Side-chain substitutions in a nanobody against YuaI

The target is the putative N-acetyltransferase YuaI from Pseudomonadota.

Target sequence: MALLAVSYFSLVSYKTLAIMQIAHAAPEDARAVAEIHVDAWRSAYSRILPADYLASLSIGKREEMWKNIIEAGQTELLLAKDGGTVLGWVSFGACRDKDAPPSQAELWAIYVAPNNWFKGVGRQLWLRARELLSQQGYSTCSLWVFAENEPAIRFYKANGFEADTLPPEEFELGGRQLQELRYVCRIDTQSSELLDL

Starting nanobody, numbered sequentially along the chain: EVQLVESGGGVVQPGGSLRLSCAASGFTLSKSLMYWYRQAAGIERELIASIRSAGSTYYVDSVKGRFTISRDNSENTMYLQMNSLRAEDTGLYYCTAPNPEFGSPTFIGAGYWGQGTLVTVSS

Predicted complex (target, then binder):
């Protein structure tokens, strides 16, 4: 009885700790990336964008676009996987804003499948991306977020991002006028040590 | 559904001027971040100018003081006024806009692009 209980807990613990793996995307992952992209948009933006616009999003068009982006190496793209199942992804690279120093990176997008929200997937993706960016010599990272996306803003603030002084960027999606705000965080060695505490 | 159409290219002598137009349909450009890119033969497309949603502008050093980006909200059109043209300004000129569905507004790899308008500066 005690041996079986110990073996059961050890197996469950090791499987849980070893289940989620983070790896670079390959072109064959483009479908899973696109499906999560559309599903996350439909769930996260249901109160920001019109329902008919969100229903019109094409997984096929996004699959083709992500396949091309991955093949061309235009961004780094990491997947969080549980076995053969992709749970979420993050895309990042060098920042190209005019006012950005050479040591500034950019988080381009981060999405988690809605049925895997609130399980730490987004944080694990960010921590891995931050580690890689730090190893590449970046000291800061920027991102752009919809001004009305309060849950994402709370997530970024909890991970050390602060609002920038730049004016918002504006654009139209689905007949809605939207704003994106820039946030910036430090990702150097000091920032990593603070998170360890 | 979103379309950008450039016009106003042509052949001009060094020191001459051209005004390029970028007409937008399927979205309102008056408050959008917009770019001008150019591509010389055998070279990657390069950013040359941008105008932010709030109206501030940026120019690369090679065109600064000679080129002016502007837009006319009543015509849903962006312009590039090119003065004191040089042979190295020869190329295909594109207007572009980011597509925020694919992340950052500075990532234009998946953005909207026009077909381009050719500018030739030759004597």
């Amino acid at each position: 009885m005690a041996l079986l209980a110990v073996s059961y807990f050890s197996l469950v613990s090791y499987k849980t700790l070893a289940i989620m793996q983070i790896a670079h995307a390959a072109p064959e992952d483009a479908r899973a990336v696109a499906e999560i992209h559309v599903d996350a948009w439909r769930s996260a933006y249901s109160r920001i964008l019109p329902a008919d616009y969100l229903a019109s999003l094409s997984i096929g068009k996004r699959e083709e676009m992500w396949k091309n982006i991955i093949e061309a190496g235009q961004t780094e793209l990491l997947l969080a996987k549980d076995g053969g199942t992709v749970l979420g992804w993050v895309s990042f690279g060098a920042c190209r804003d005019k006012d950005a120093p050479p040591s500034q990176a950019e988080l381009w997008a981060i999405y988690v499948a809605p049925n895997n929200w609130f399980k730490g997937v987004g944080r694990q993706l960010w921590l891995r991306a931050r580690e890689l960016l730090s190893q590449q010599g970046y000291s800061t990272c920027s991102l752009w977020v919809f001004a009305e996306n309060e849950p994402a803003i709370r997530f970024y603030k909890a991970n050390g991002f602060e609002a920038d002084t730049l004016p918002p960027e504006e654009f139209e999606l689905g007949g809605r006028q939207l704003q994106e705000l820039r946030y910036v965080c430090r990702i150097d060695t000091q920032s990593s040590e603070l998170l360890d505490l | 559904e979103v379309q950008l159409v450039e016009s106003g290219g042509g052949v001009v002598q060094p020191g001459g001027s051209l005004r390029l137009s970028c007409a937008a349909s399927g979205f309102t450009l008056s408050k959008s971040l917009m770019y001008w890119y150019r591509q010389a033969a055998g070279i990657e497309r390069e950013l040359i100018a941008s105008i932010r949603s709030a109206g501030s502008t940026y120019y690369v050093d090679s065109v600064k003081g000679r080129f002016t980006i502007s837009r006319d909200n009543s015509e849903n059109t962006m312009y590039l006024q090119m003065n004191s043209l040089r042979a190295e300004d020869t190329g295909l000129y594109y207007c572009t806009a980011p597509n925020p569905e694919f992340g950052s507004p500075t990532f234009i790899g998946a953005g909207y692009w026009g077909q381009g308008t050719l500018v030739t500066v030759s004597s």

All structures and effects on binding described here are predicted by computation, and none has been measured.

Round 1 changes Phe102 to Leu in the binder's CDR3 loop, and predicted affinity is much lower. The phenylalanine ring rests against the target's His37, Arg62, Met65 and Trp66, whereas the leucine variant cannot be placed reliably on the target. Leucine is still hydrophobic, so the size or flat shape of the ring probably matters.

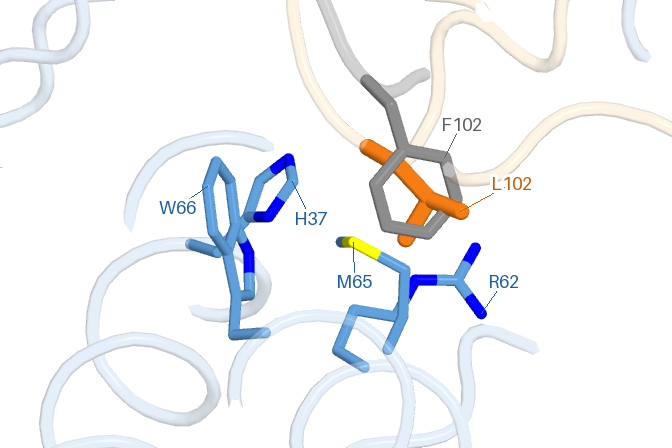
Phe102 to Leu, with the old side chain in gray, the new one in orange, and target residues His37, Arg62, Met65 and Trp66 in blue. Dashes in these pictures mark polar contacts in a single prediction; some don't hold up in repeat predictions, and the text doesn't count them.

Round 2 tries Phe102 to Ser, which is also predicted to be very harmful. No convincing complex emerges. A small, polar serine could cover little of the surface that the ring occupies, which again suggests a need for a broad nonpolar side chain. Phe102 stays.

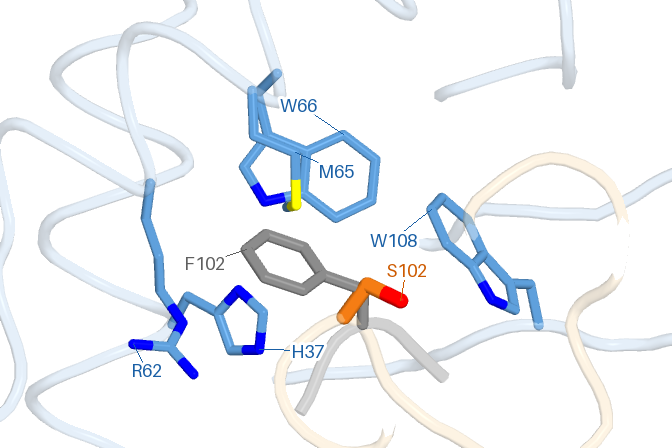
Phe102 to Ser, shown with the target's His37, Arg62, Met65, Trp66 and Trp108.

In round 3, Ser50 to Arg in CDR2 gives higher predicted affinity. Serine has no lasting contact with the target, but the long, positively charged arginine forms salt bridges with Asp97 and Asp99 in a target loop. The binder's Arg52 also gains a salt bridge to Asp97, and its Tyr58 settles against Asp99. These gains apparently outweigh the contacts that binder residues Phe102 and Phe107 lose with the target's Trp66 and Ile69, respectively. This variant becomes the working design.

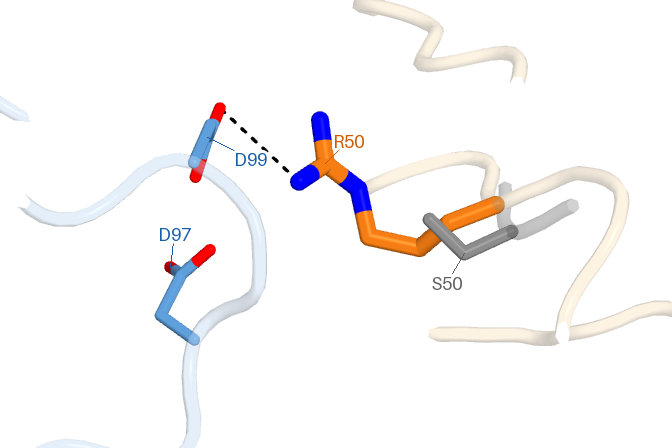
Ser50 to Arg beside the target's Asp97 and Asp99.

Round 4 substitutes Gly103 to Glu in CDR3, and predicted affinity is far lower than for the working design. The glycine only brushes the target's Trp108, Trp144 and Glu180, and with glutamate the binding mode becomes uncertain. There may be no room for a side chain, or the new charge may repel Glu180. A residue can be hard to replace even when it makes little contact.

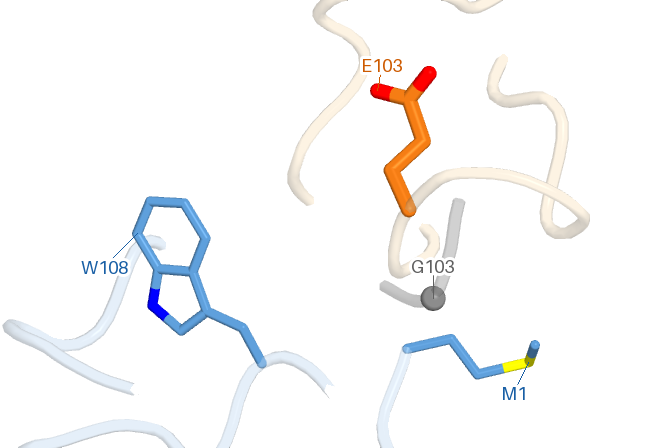
Gly103 to Glu, with target residues Met1 and Trp108.

Glu101 to Arg, the CDR3 substitution of round 5, is predicted to be strongly harmful. The glutamate forms a salt bridge with the target's Arg62, hydrogen-bonds to Tyr53 and lies against Trp41 and Leu57. The arginine variant has no dependable modelled position. Reversing the charge would set a positive group beside Arg62, a likely source of repulsion, and Glu101 is retained.

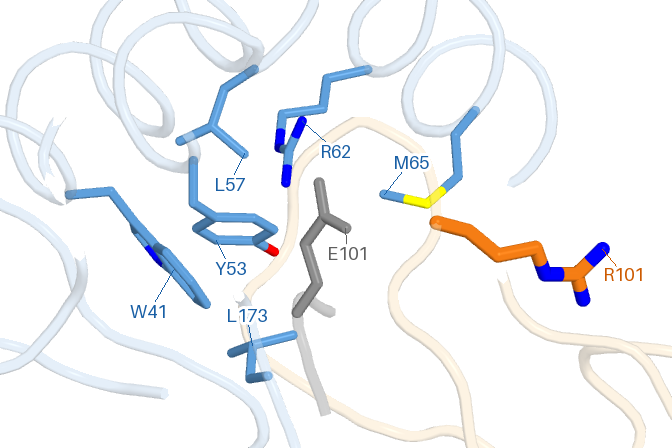
Glu101 to Arg, overlaid on the working design's pose, among the target's Trp41, Tyr53, Leu57 and Arg62.

Round 6 changes Arg50 to Leu in CDR2, with much lower predicted affinity. Leucine cannot make the arginine's salt bridges to the target's Asp97 and Asp99, and no clear bound arrangement is found. Putting a hydrophobic group beside charges that favor water may add a further cost.

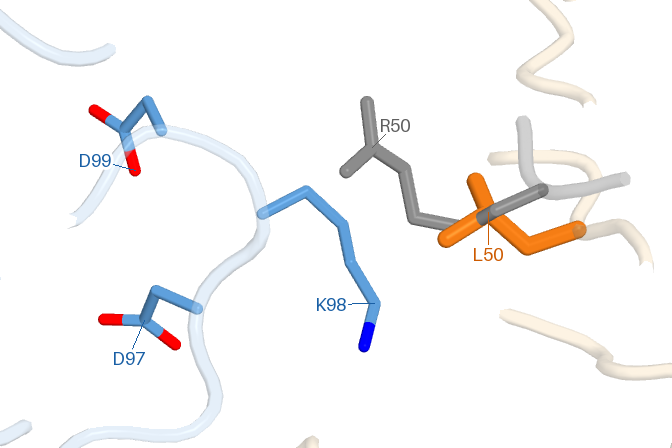
Arg50 to Leu next to the target's Asp97, Lys98 and Asp99.

In round 7, Ser53 to Thr in CDR2 is predicted to be very harmful. The serine fits closely against a target strand, hydrogen-bonding to Glu169 through both backbone and side chain, and also to the backbone of Glu170. Threonine keeps the hydroxyl, yet the variant cannot be docked with confidence. Its extra methyl group may crowd the strand or turn the hydroxyl away from its partners.

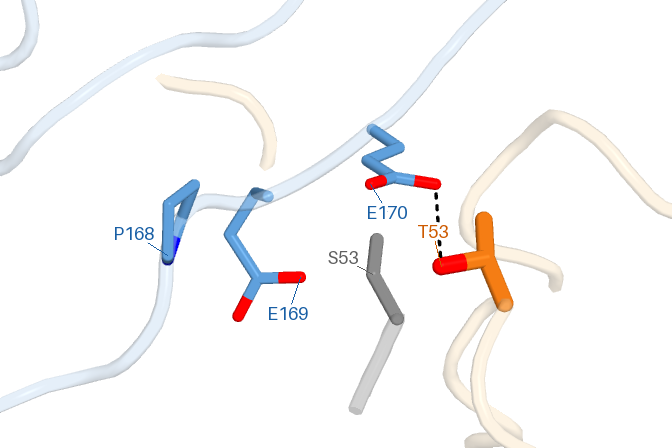
Ser53 to Thr with the target's Pro168, Glu169 and Glu170.

Round 8 tests Ser53 to His, and predicted affinity is again far lower. This variant also lacks a trustworthy complex. Histidine can form hydrogen bonds, but its ring is probably too large to reproduce the serine's short links to the target's Glu169 and Glu170. Both results point to a tight space, and Ser53 remains.

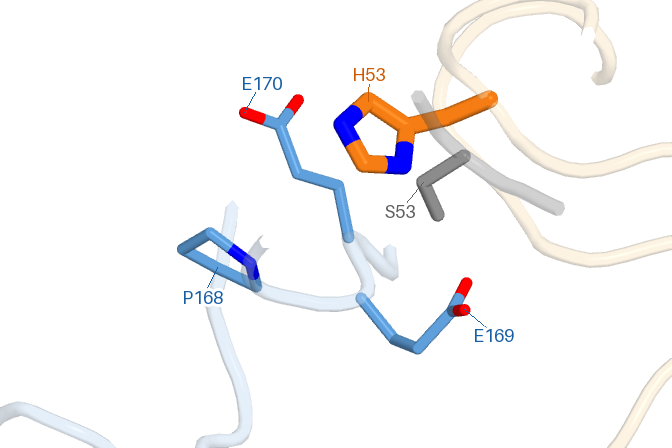
Ser53 to His alongside target residues Pro168, Glu169 and Glu170.

Round 9 makes Ser104 to Met in CDR3, a substitution predicted to be severely harmful. The serine hydrogen-bonds to the target's Glu106, while the methionine variant has no well-defined placement. Either the lost bond or the much longer side chain could be responsible, and this round alone cannot separate them.

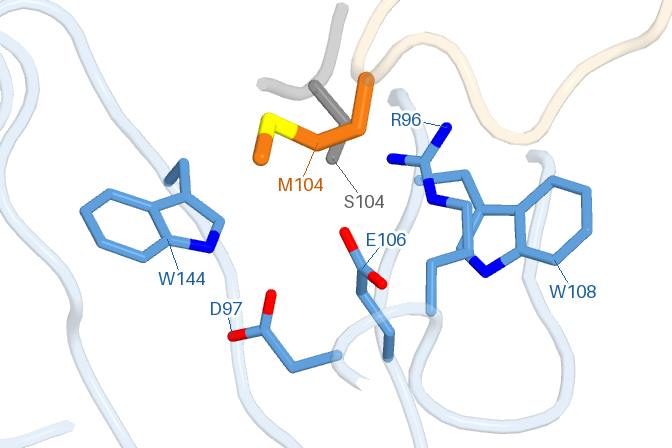
Ser104 to Met among the target's Arg96, Asp97, Glu106, Trp108 and Trp144.

With Thr28 to Tyr in CDR1, round 10 gives much lower predicted affinity. Threonine uses both backbone and side chain to hydrogen-bond to the target's Glu172. The tyrosine complex is too uncertain to interpret, though the bulky ring may keep CDR1 from lying against that strand.

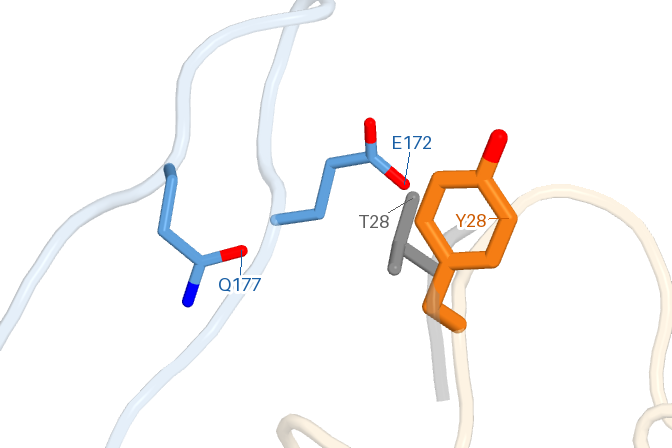
Thr28 to Tyr near the target's Glu172 and Gln177.

Round 11 changes Arg50 to Asp in CDR2, and predicted affinity is lower. Aspartate merely grazes the target's Lys98, and the salt bridges to Asp97 and Asp99 disappear. The binder's Arg52 also loses its links to those aspartates and to the target's Leu166. New contacts elsewhere, including binder Pro98 against target Phe171, do not appear to compensate. Arginine outranks serine, leucine and aspartate here, consistent with an acidic loop favoring positive charge, so it stays. The contacts do not explain why aspartate costs less than leucine.

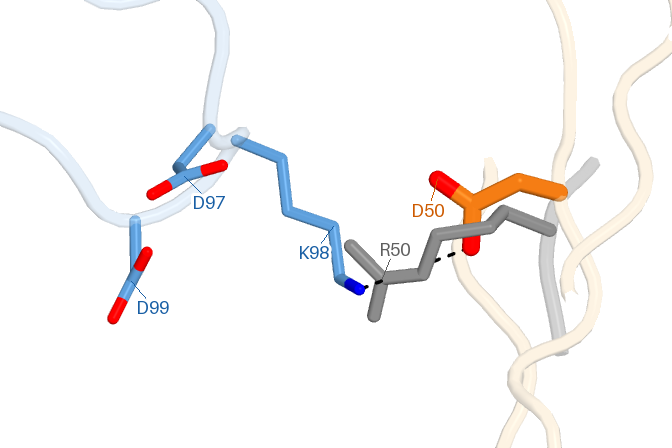
Arg50 to Asp with target residues Asp97, Lys98 and Asp99.

In round 12, Phe107 to Asp in CDR3 is predicted to be highly harmful. The phenylalanine leans on the target's Arg96 and Trp108, and no reliable binding mode is found without it. Arginine and tryptophan both offer flat faces to an aromatic ring. Aspartate might seem a good partner for Arg96, but its charge apparently cannot replace that packing.

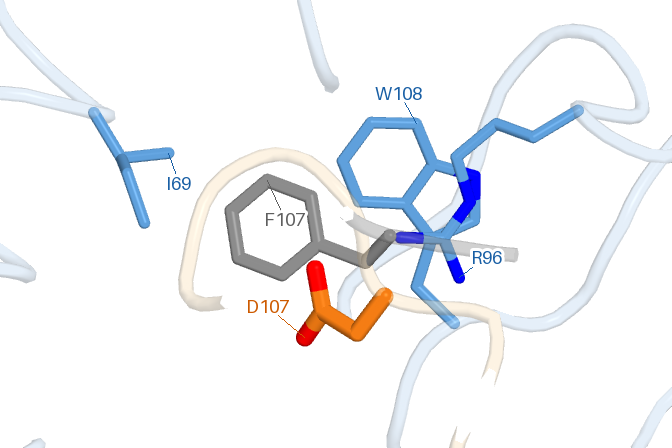
Phe107 to Asp beside the target's Ile69, Arg96 and Trp108.

Round 13 substitutes Phe27 to Tyr in CDR1, which is predicted to be helpful. Phenylalanine sits against the target's Glu172, whereas tyrosine only skims Phe171 and Glu172. Farther away, binder Phe107 regains its contact with target Ile69, and binder Pro105 loses one with target Glu169. These shifts offer no clear explanation, although the added hydroxyl might alter how CDR1 sits. Tyr27 joins Arg50 in the working design.

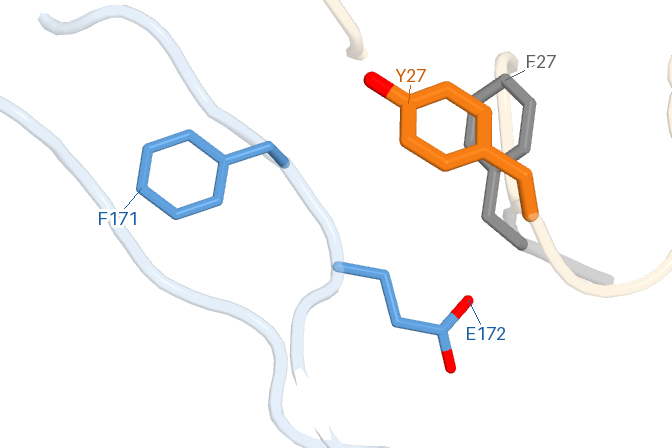
Phe27 to Tyr with the target's Phe171 and Glu172.

Thr28 to Asn in CDR1, tried in round 14, is predicted to be harmless, leaving the design about level. The threonine's hydrogen bonds to the target's Glu172 give way to faint contacts with Glu172 and Gln177. Those bonds therefore seem dispensable, making bulk the likelier problem with tyrosine in round 10. With nothing gained, the working design keeps Thr28.

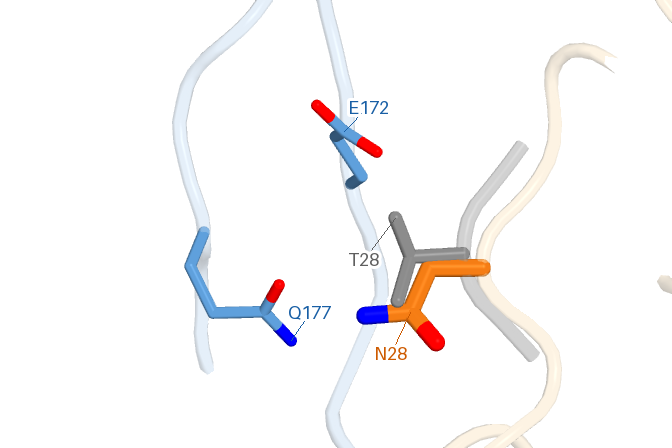
Thr28 to Asn near target residues Glu172 and Gln177.

Round 15 changes Ser104 to Pro in CDR3, and predicted affinity is higher. The serine's hydrogen bond to target Glu106 and its contact with Trp108 are exchanged for proline packing against Trp144. The binder's neighboring Pro105 and Thr106 gain packing with the target's Glu169 and Glu106, respectively. Meanwhile, binder Thr28 loses a hydrogen bond to target Glu172, and binder Glu101 loses contacts with target His37 and Trp41. Proline may steady the loop while offering a compact nonpolar surface to the tryptophan. Since it also lacks a hydroxyl, methionine's problem in round 9 was probably size or shape. Pro104 is carried forward.

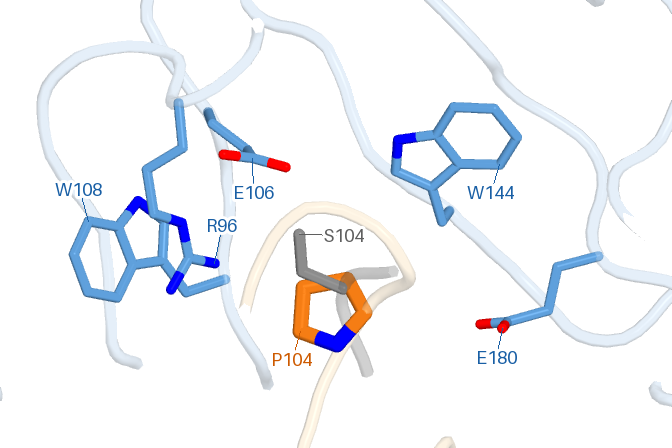
Ser104 to Pro among the target's Arg96, Glu106, Trp108, Trp144 and Glu180.

In round 16, Arg52 to His in CDR2 leaves predicted affinity far lower. Although it lies near the like charge of the target's Arg182, the arginine forms salt bridges with both Asp97 and Glu169 and rests against Leu166. The histidine variant yields no credible complex. Being shorter and mostly uncharged at neutral pH, histidine probably cannot connect the two acidic residues, and Arg52 is kept.

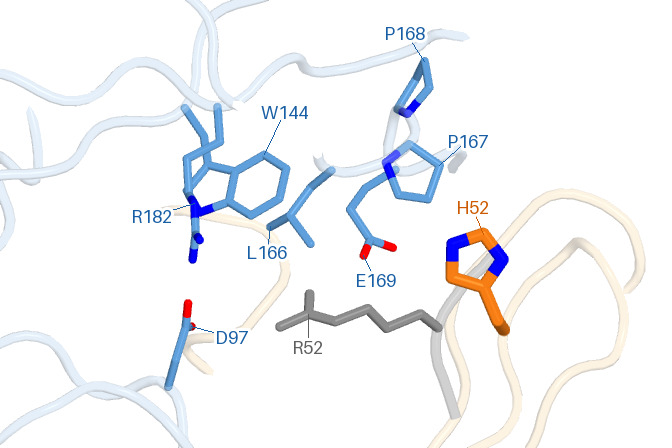
Arg52 to His with the target's Asp97, Leu166, Glu169 and Arg182.

The best design overall is that of round 15, which combines Phe27 to Tyr, Ser50 to Arg and Ser104 to Pro. Its predicted affinity is far higher than that of the start, and its interface is modelled with confidence.

Final sequence: EVQLVESGGGVVQPGGSLRLSCAASGYTLSKSLMYWYRQAAGIERELIARIRSAGSTYYVDSVKGRFTISRDNSENTMYLQMNSLRAEDTGLYYCTAPNPEFGPPTFIGAGYWGQGTLVTVSS

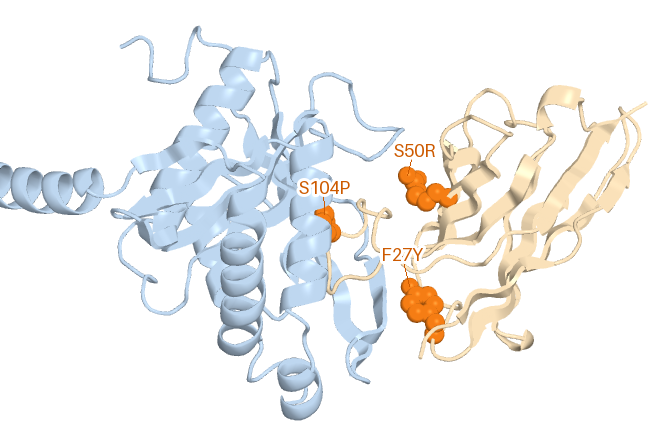
The whole final complex, with the target in pale blue, the binder in pale orange and the side chains that differ from the start as orange spheres.

Against this target, the predictions favor an interface carried mainly by CDR2 and CDR3. In CDR2, they favor long, positive side chains at positions 50 and 52, facing the target's Asp97, Asp99 and Glu169, and a small serine at 53 to hydrogen-bond to the strand at Glu169 and Glu170. In CDR3, they favor glutamate at 101 for the target's Arg62 and Tyr53, and phenylalanines at 102 and 107 for the surfaces around its Arg62, Met65 and Arg96. Between those rings, compact residues do best, with glycine at 103 and proline at 104 near the target's Trp144. In CDR1, tyrosine is preferred to phenylalanine at 27 for unclear reasons, and either threonine or asparagine serves at 28.

The predictions argue against removing the positive charge at binder positions 50 or 52, reversing the charge at 101, giving up the rings at 102 or 107, and adding a long or bulky side chain at 28, 103 or 104. At position 53, even one extra methyl group is disfavored.